The surface this nanobody covered on the bacterial small ribosomal subunit protein bS16 was a stretch of beta sheet and its adjoining loops, where hydrophobic side chains lay among charged and polar ones.

The target's sequence: MATVVRLTRIGRTKRPFYRIVVTDSRKRRDGGFIETIGHYNPMVEPEVIKFDAERLAYWKSVGAKLSDRVAKITSK

The starting nanobody (a VHH): EVQLVESGGGLVQPGGSLTLSCAASGSIFRILSMAWYRQAPGKKRELVAGIFSSGSTFYMDSVKGRFTISRDNAKNSVYLQMNSLRAEDTAVYYCTADAIDRRSGLSSLYWGQGTLVTVSS

In silico complex, binder last:
């Protein structure tokens, strides 16, 4: 199982919001993901970063890999 | 397929209260997380409040202390209690949910159609 935690862009909005999602890195179909654990909006100051640290810790403990962007956002 | 329907919007005076409801229906295996966004005329859509799958809640500073989010997992519903409403809260409010579709077995993000809240004297 190749589980990753990455950002996904929300819908067709001109000003994108991101979600922090857990997904299978081998397959990507039409928004299929395991769960959303966070919200990220870089288009405002200060940036909006809201995530469930407990769920993130769980996924890391079972071997999920964080994308570079997620690792940076959640390390602050 | 999963559908979200908001209700409870309307016209209220400053200082008033409203409760927004959002019900999920369709081929739902499980609702994971839910959140509220809003969009005022001429402005970008913004996050208001949310509930993670763990049950933890969060609020943006602009509404903290005035708004309360809650959910009823048995009814696949989320609620937003809005107190001490201000003119700045005028917006179309959208609910969102991460849900596992029973038919496909995949989780996706779903959006409701929106419900209008107008705060005006």
């Amino acid at each position: 199982m190749a589980t990753v935690v990455r950002l996904t862009r929300i819908g067709r909005t001109k000003r994108p919001f991101y979600r922090i999602v857990v997904t299978d890195s081998r397959k990507r179909r039409d928004g299929g993901f395991i769960e959303t654990i966070g919200h990220y909006n870089p288009m405002v100051e200060p940036e909006v970063i809201k995530f469930d640290a407990e769920r993130l810790a769980y996924w890391k403990s079972v071997g999920a890999k964080l994308s570079d962007r997620v690792a940076k956002i959640t390390s602050k | 397929e999963v559908q979200l329907v908001e209700s409870g919007g309307g016209l209220v005076q400053p200082g008033g209260s409203l409760t927004l409801s959002c019900a999920a229906s369709g081929s739902i295996f499980r609702i994971l997380s839910m959140a509220w966004y809003r969009q005022a005329p001429g402005k970008k859509r913004e996050l208001v409040a949310g509930i993670f799958s763990s049950g933890s809640t969060f609020y943006m500073d602009s509404v903290k202390g005035r708004f309360t989010i809650s959910r009823d997992n048995a009814k696949n519903s989320v609620y937003l209690q809005m107190n001490s409403l201000r003119a700045e809260d005028t917006a179309v409010y959208y609910c969102t949910a991460d849900a596992i579709d029973r038919r496909s077995g995949l989780s996706s993000l779903y959006w409701g159609q929106g419900t209008l809240v107008t705060v005006s004297s």

None of these binders was made or assayed, so every structure and outcome is a prediction. Residues are numbered sequentially along each chain, not by an antibody scheme. Each mutant was built on the best design so far, called the template, and compared with it.

With alanine in place of Ser108, in the binder's CDR3, predicted binding stayed put. The serine had only grazed the target's Asp30, Gly31 and Phe33, and alanine brushed Phe33 alone. The hydroxyl seemed to contribute little, and the template kept its serine.

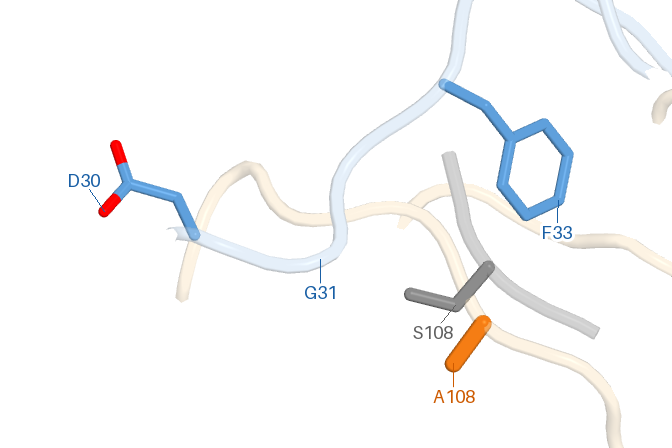
Alanine (orange) in place of the binder's Ser108 (gray), with target residues Asp30, Gly31 and Phe33 in blue. These views use one predicted model apiece and draw its polar contacts as dashes; the text follows the consensus of the predictions, so the two can differ.

Given serine in place of Phe52, in CDR2, the binder was expected to bind far less avidly. The phenylalanine had rested against the target's Ile37, Gly38, His39, Phe51 and Asp52, spanning two strands. The mutant could not be placed reliably on the target, plausibly because a small polar side chain cannot cover so broad a patch.

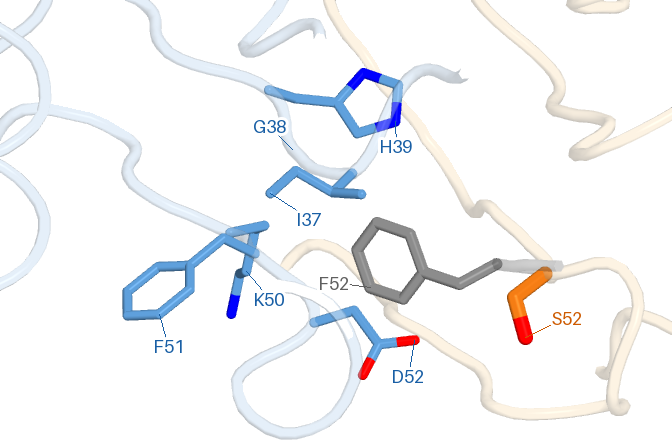
Serine in place of Phe52, overlaid on the template's pose, with target residues including Ile37, His39 and Phe51.

The mutant with glycine in place of Ser108 was modelled as a compromised binder, with an uncertain position on the target. Since alanine had been tolerated here, the missing hydroxyl was an unlikely cause. Glycine also frees the backbone, which may have left CDR3 too flexible.

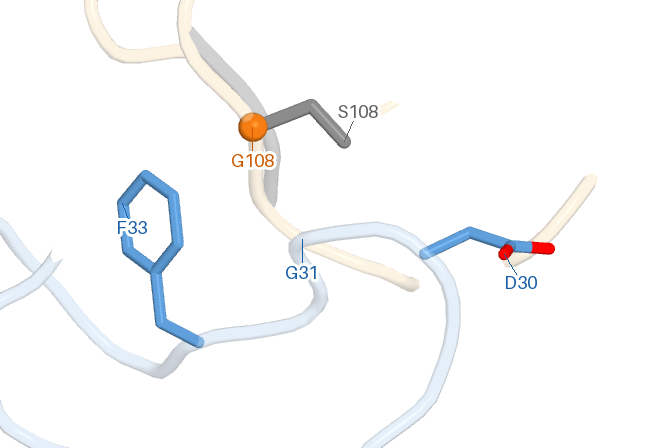
Glycine in place of Ser108, overlaid on the template's pose, with the target's Asp30, Gly31 and Phe33.

Alanine in place of Ser33, in CDR1, gave a tighter predicted binder than the template. Where serine had scarcely reached the target's Thr36, alanine settled against it, perhaps because a methyl group suited the threonine's nonpolar side. The binder's Leu32 also met target Phe33, while its Ser53 gained a backbone hydrogen bond with Thr36 and traded a hydrogen bond to target Glu35 for packing. This mutant became the template.

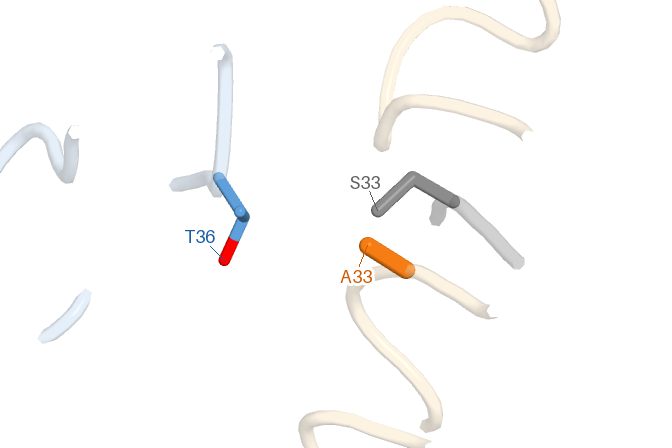
Alanine in place of Ser33, with the target's Thr36.

With serine in place of Arg102 and phenylalanine in place of Leu109, both in CDR3, computed engagement with the target intensified. Position 102 made no lasting contact before or after. Leu109 had leaned on the target's Ile10, whereas the larger ring reached Thr8, Arg19 and Phe33 as well. The binder's Lys44 also gained a hydrogen bond to the backbone of target Met43. The ring offered a plausible explanation, but neither mutation was tried alone, and both were carried forward.

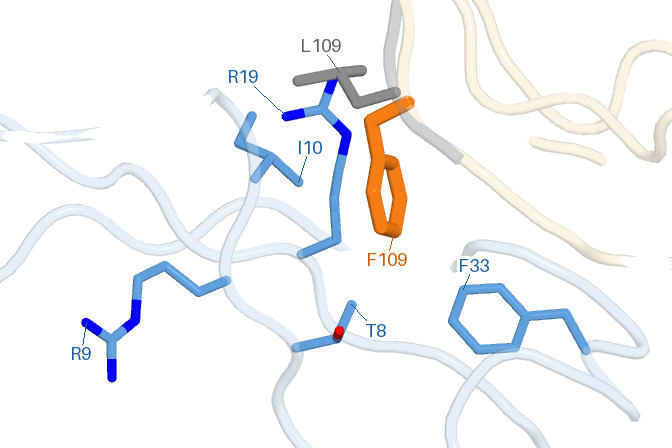
Phenylalanine in place of Leu109, with target residues including Thr8, Ile10, Arg19 and Phe33.

What happened with glutamine in place of Ala35, in CDR1, was that predicted binding went down. Alanine had just skimmed the target's His39; glutamine pressed against it and hydrogen-bonded to target Arg19. The binder's Ser56 gained a hydrogen bond too, but its Lys44 and Asp98 each lost one, and its Arg45 left target Phe17. Fitting in the longer side chain may have cost more than the new bonds repaid.

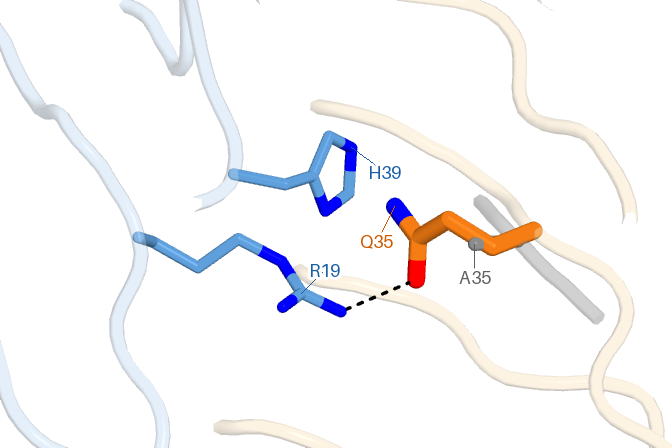
Glutamine in place of Ala35, with the target's Arg19 and His39.

With glycine in place of Ser53, in CDR2, the binder was predicted to bind more avidly. Serine had touched the target's Glu35 and hydrogen-bonded to the Thr36 backbone, while glycine held no steady contact. A few contacts elsewhere went too, but CDR3 gained: Ile100 met target Gly32, Gly105 formed a backbone hydrogen bond with it, and Ser107 bonded to the backbone of target Phe33. Releasing one loop may have let another settle. This mutant became the template.

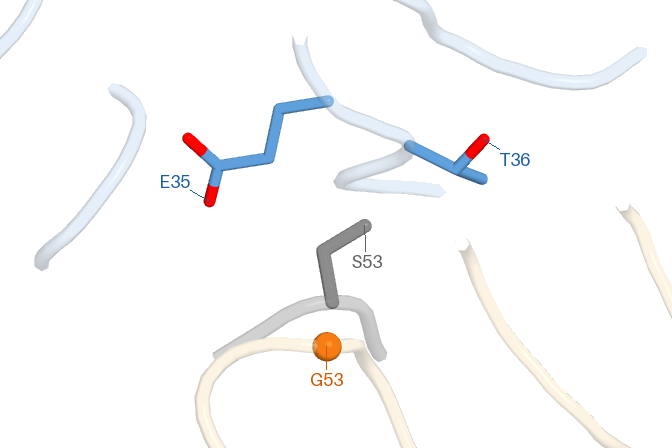
Glycine in place of Ser53, with the target's Glu35 and Thr36.

The mutant with tryptophan in place of Ser107, in CDR3, behaved in the predictions much like the template. Serine had hydrogen-bonded to the target backbone at Asp30 and Phe33 and rested on Phe33. Tryptophan instead lay across target Thr8, Ile10 and Phe33, and new hydrogen bonds formed elsewhere, but CDR3 let go of target Gly32. Gains and losses apparently cancelled, and serine stayed.

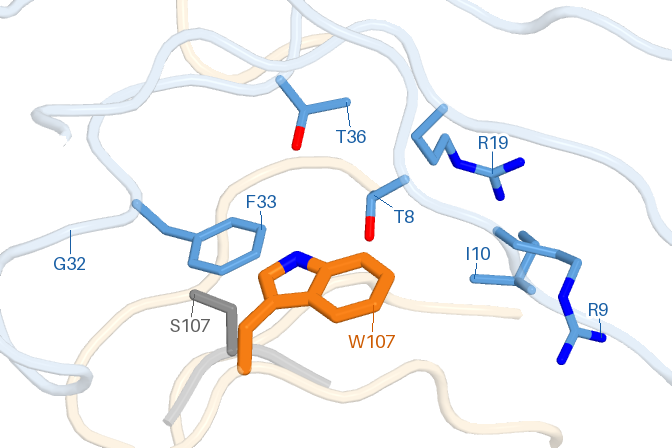
Tryptophan in place of Ser107, with target residues including Thr8, Ile10, Gly32 and Phe33.

Phenylalanine in place of Leu32 in CDR1, together with aspartate in place of Ser56 in CDR2, gave a far looser predicted binder with no dependable pose. Leucine had sat against the target's Phe33, and serine had lightly touched its Asp52. The ring may have been too bulky, or the new negative charge may have repelled Asp52; the pair could not separate these possibilities.

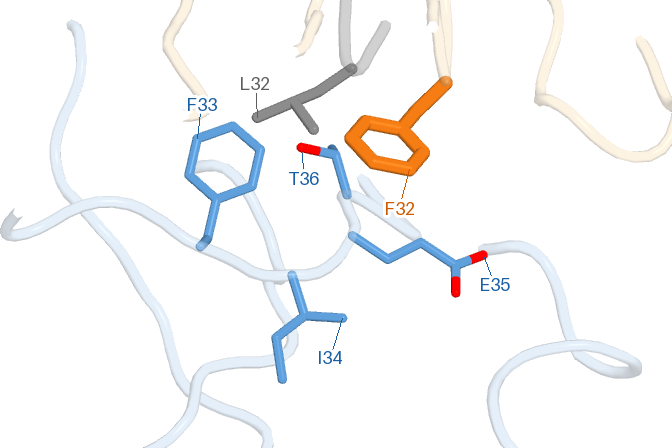
Phenylalanine in place of Leu32, with the target's Phe33, Ile34, Glu35 and Thr36.

With glutamate in place of Leu106 and leucine in place of Phe109, both in CDR3, modelled engagement faded sharply. Leu106 had lain against the target's Asp30, and glutamate kept that contact while bringing two negative charges together. Leucine at 109 held target Ile10 but lost Arg19, and the contacts with target Gly32 disappeared. Repulsion and reduced packing could both have contributed.

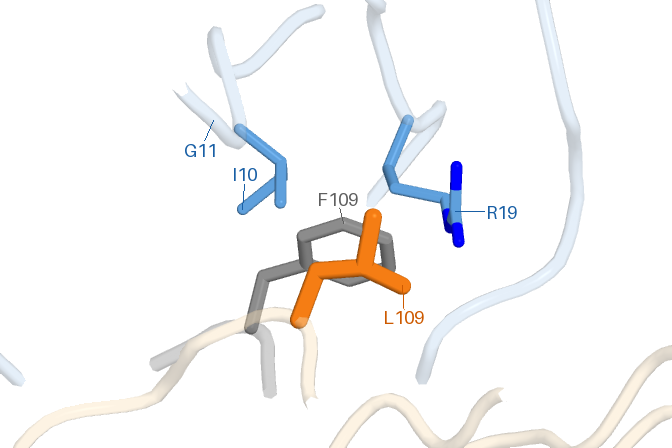
Leucine in place of Phe109, with the target's Ile10, Gly11 and Arg19.

With tyrosine in place of Phe58 in CDR2 and arginine in place of Leu106 in CDR3, predicted binding went down a long way. Tyrosine stayed against the target's His39 and Lys50, as phenylalanine had. Arginine formed a salt bridge with target Asp30 but also came near the like-charged target Arg28. Meanwhile, the binder's Phe52 lost His39 and its Met60 lost Lys50. Repulsion or disturbed packing may have outweighed the salt bridge.

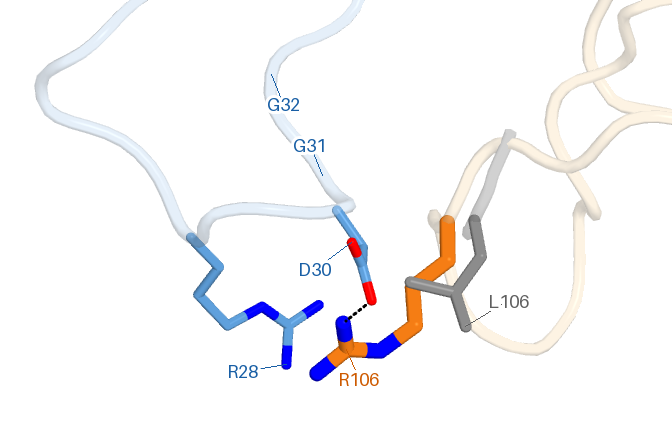
Arginine in place of Leu106, with the target's Arg28, Asp30, Gly31 and Gly32.

Given tyrosine in place of Phe58 and isoleucine in place of Phe109, the binder was expected to bind much less avidly. Tyrosine kept the old packing and added a hydrogen bond to the target's His39. Isoleucine retained target Ile10 and Arg19 and added Phe33. These local contacts did not explain the drop, although the binder's Met60 again lost target Lys50 and CDR3 again released target Gly32.

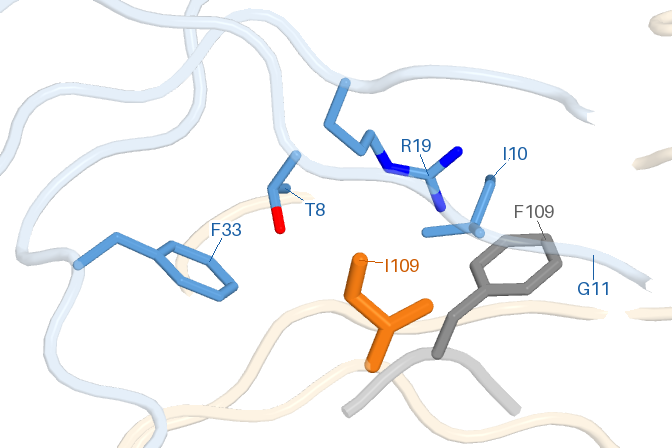
Isoleucine in place of Phe109, with target residues including Ile10, Arg19 and Phe33.

The mutant with tyrosine in place of Asp98, in CDR3, was modelled as a severely compromised binder, and no trustworthy arrangement of the complex emerged. Aspartate had nestled against the target's Arg19 in a salt bridge. Tyrosine removed the negative charge and added considerable bulk, either of which could have upset that pairing.

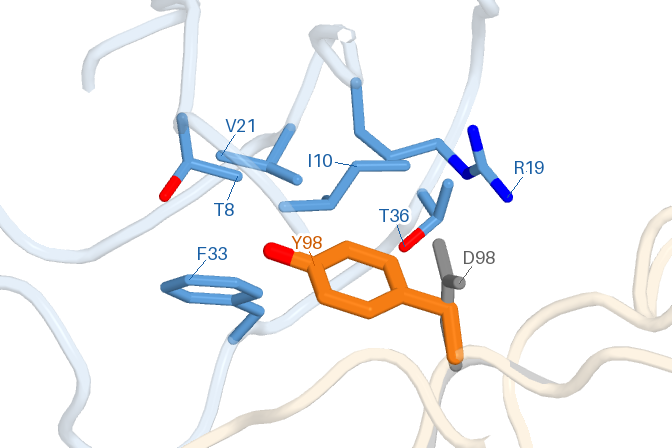
Tyrosine in place of Asp98, overlaid on the template's pose, with target residues including Arg19, Phe33 and Thr36.

Methionine in place of Phe58 came out far looser than the template in the predictions. The ring had rested on the target's His39 and Lys50, whereas the mutant's placement was unclear. Methionine is hydrophobic but flexible, which suggested that this spot needed the flat, rigid shape of a ring as well as a greasy surface.

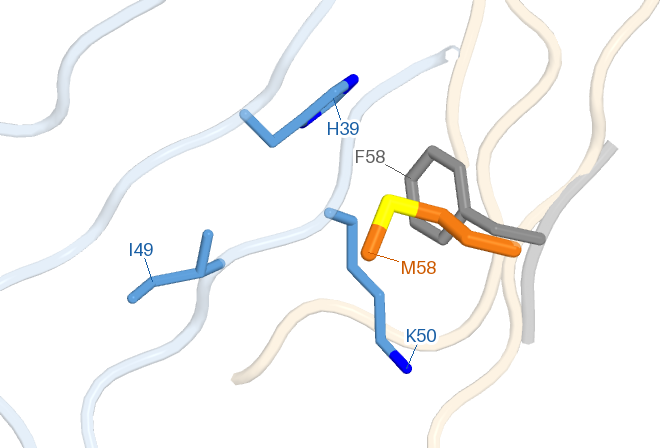
Methionine in place of Phe58, overlaid on the template's pose, with the target's His39, Ile49 and Lys50.

With threonine in place of Phe58, computed engagement also fell away steeply, again without a reliable pose. Short and branched, threonine probably could not span the target's His39 and Lys50 as phenylalanine had.

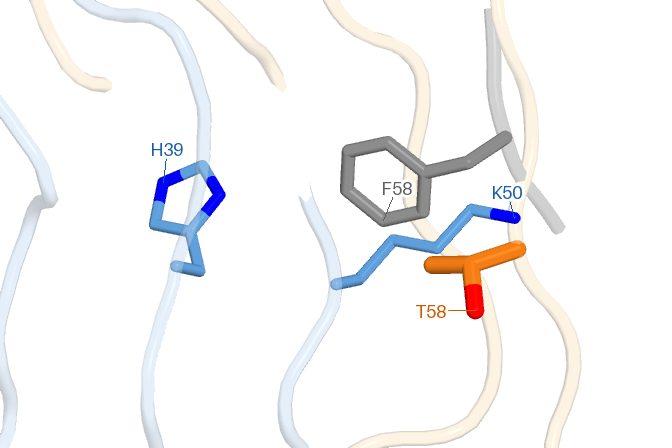
Threonine in place of Phe58, with the target's His39 and Lys50.

What happened with asparagine in place of Leu32 and leucine in place of Phe109 was a large drop in predicted binding. The polar asparagine lay against the target's Glu35 instead of Phe33. Leucine at 109 still touched target Ile10 and Arg19, but that arginine lost its hydrogen bond with the binder's Tyr37 and its packing with Asp98. Either mutation could have been responsible, and neither was kept.

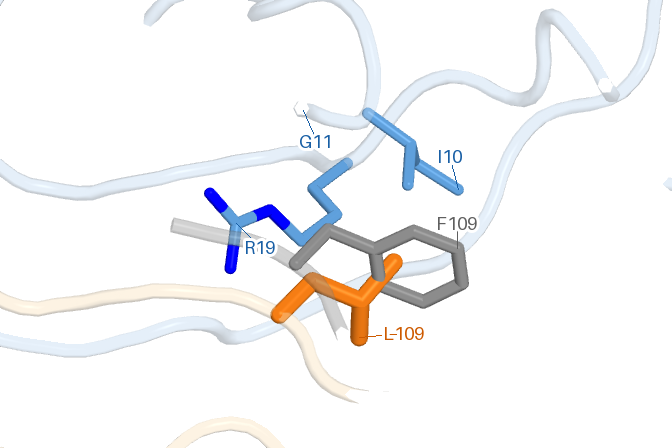
Leucine in place of Phe109, shown with target residues Ile10, Gly11 and Arg19.

The best design overall carried alanine in place of Ser33, glycine in place of Ser53, serine in place of Arg102 and phenylalanine in place of Leu109. It was predicted to bind far better than the starting nanobody, through a confidently modelled interface.

Its sequence: EVQLVESGGGLVQPGGSLTLSCAASGSIFRILAMAWYRQAPGKKRELVAGIFGSGSTFYMDSVKGRFTISRDNAKNSVYLQMNSLRAEDTAVYYCTADAIDSRSGLSSFYWGQGTLVTVSS

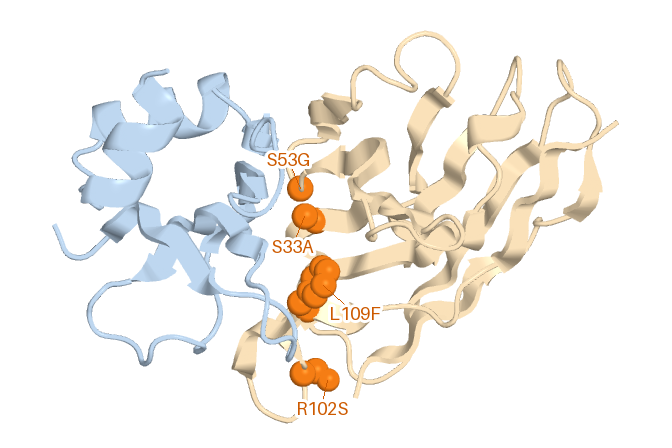
The whole final complex, with the target in pale blue, the binder in pale orange and the side chains that differ from the start as orange spheres.

Against this target, the predictions favored a binder with phenylalanine at three positions: 52 over the target's strands around Ile37 and Phe51, 58 against its His39 and Lys50, and 109 on its Ile10 and Arg19. Single mutations supported the first two, while position 109 only ever changed alongside another. They also favored aspartate at binder position 98, paired with target Arg19.

Small residues did better at binder positions 33 and 53, with alanine against target Thr36 and glycine apparently helping CDR3 reach the target's loop around Gly32. The binder's leucines at 32 and 106, resting on target Phe33 and Asp30, looked worth keeping, though that evidence came from double mutants.

The changes to avoid in the binder, by these predictions, were removing the rings at 52 or 58 and putting glutamine at 35, tyrosine at 98 or glycine at 108. Less certainly, so were tyrosine at 58, an aliphatic side chain at 109 and either charge at 106, where the target presented both Asp30 and Arg28.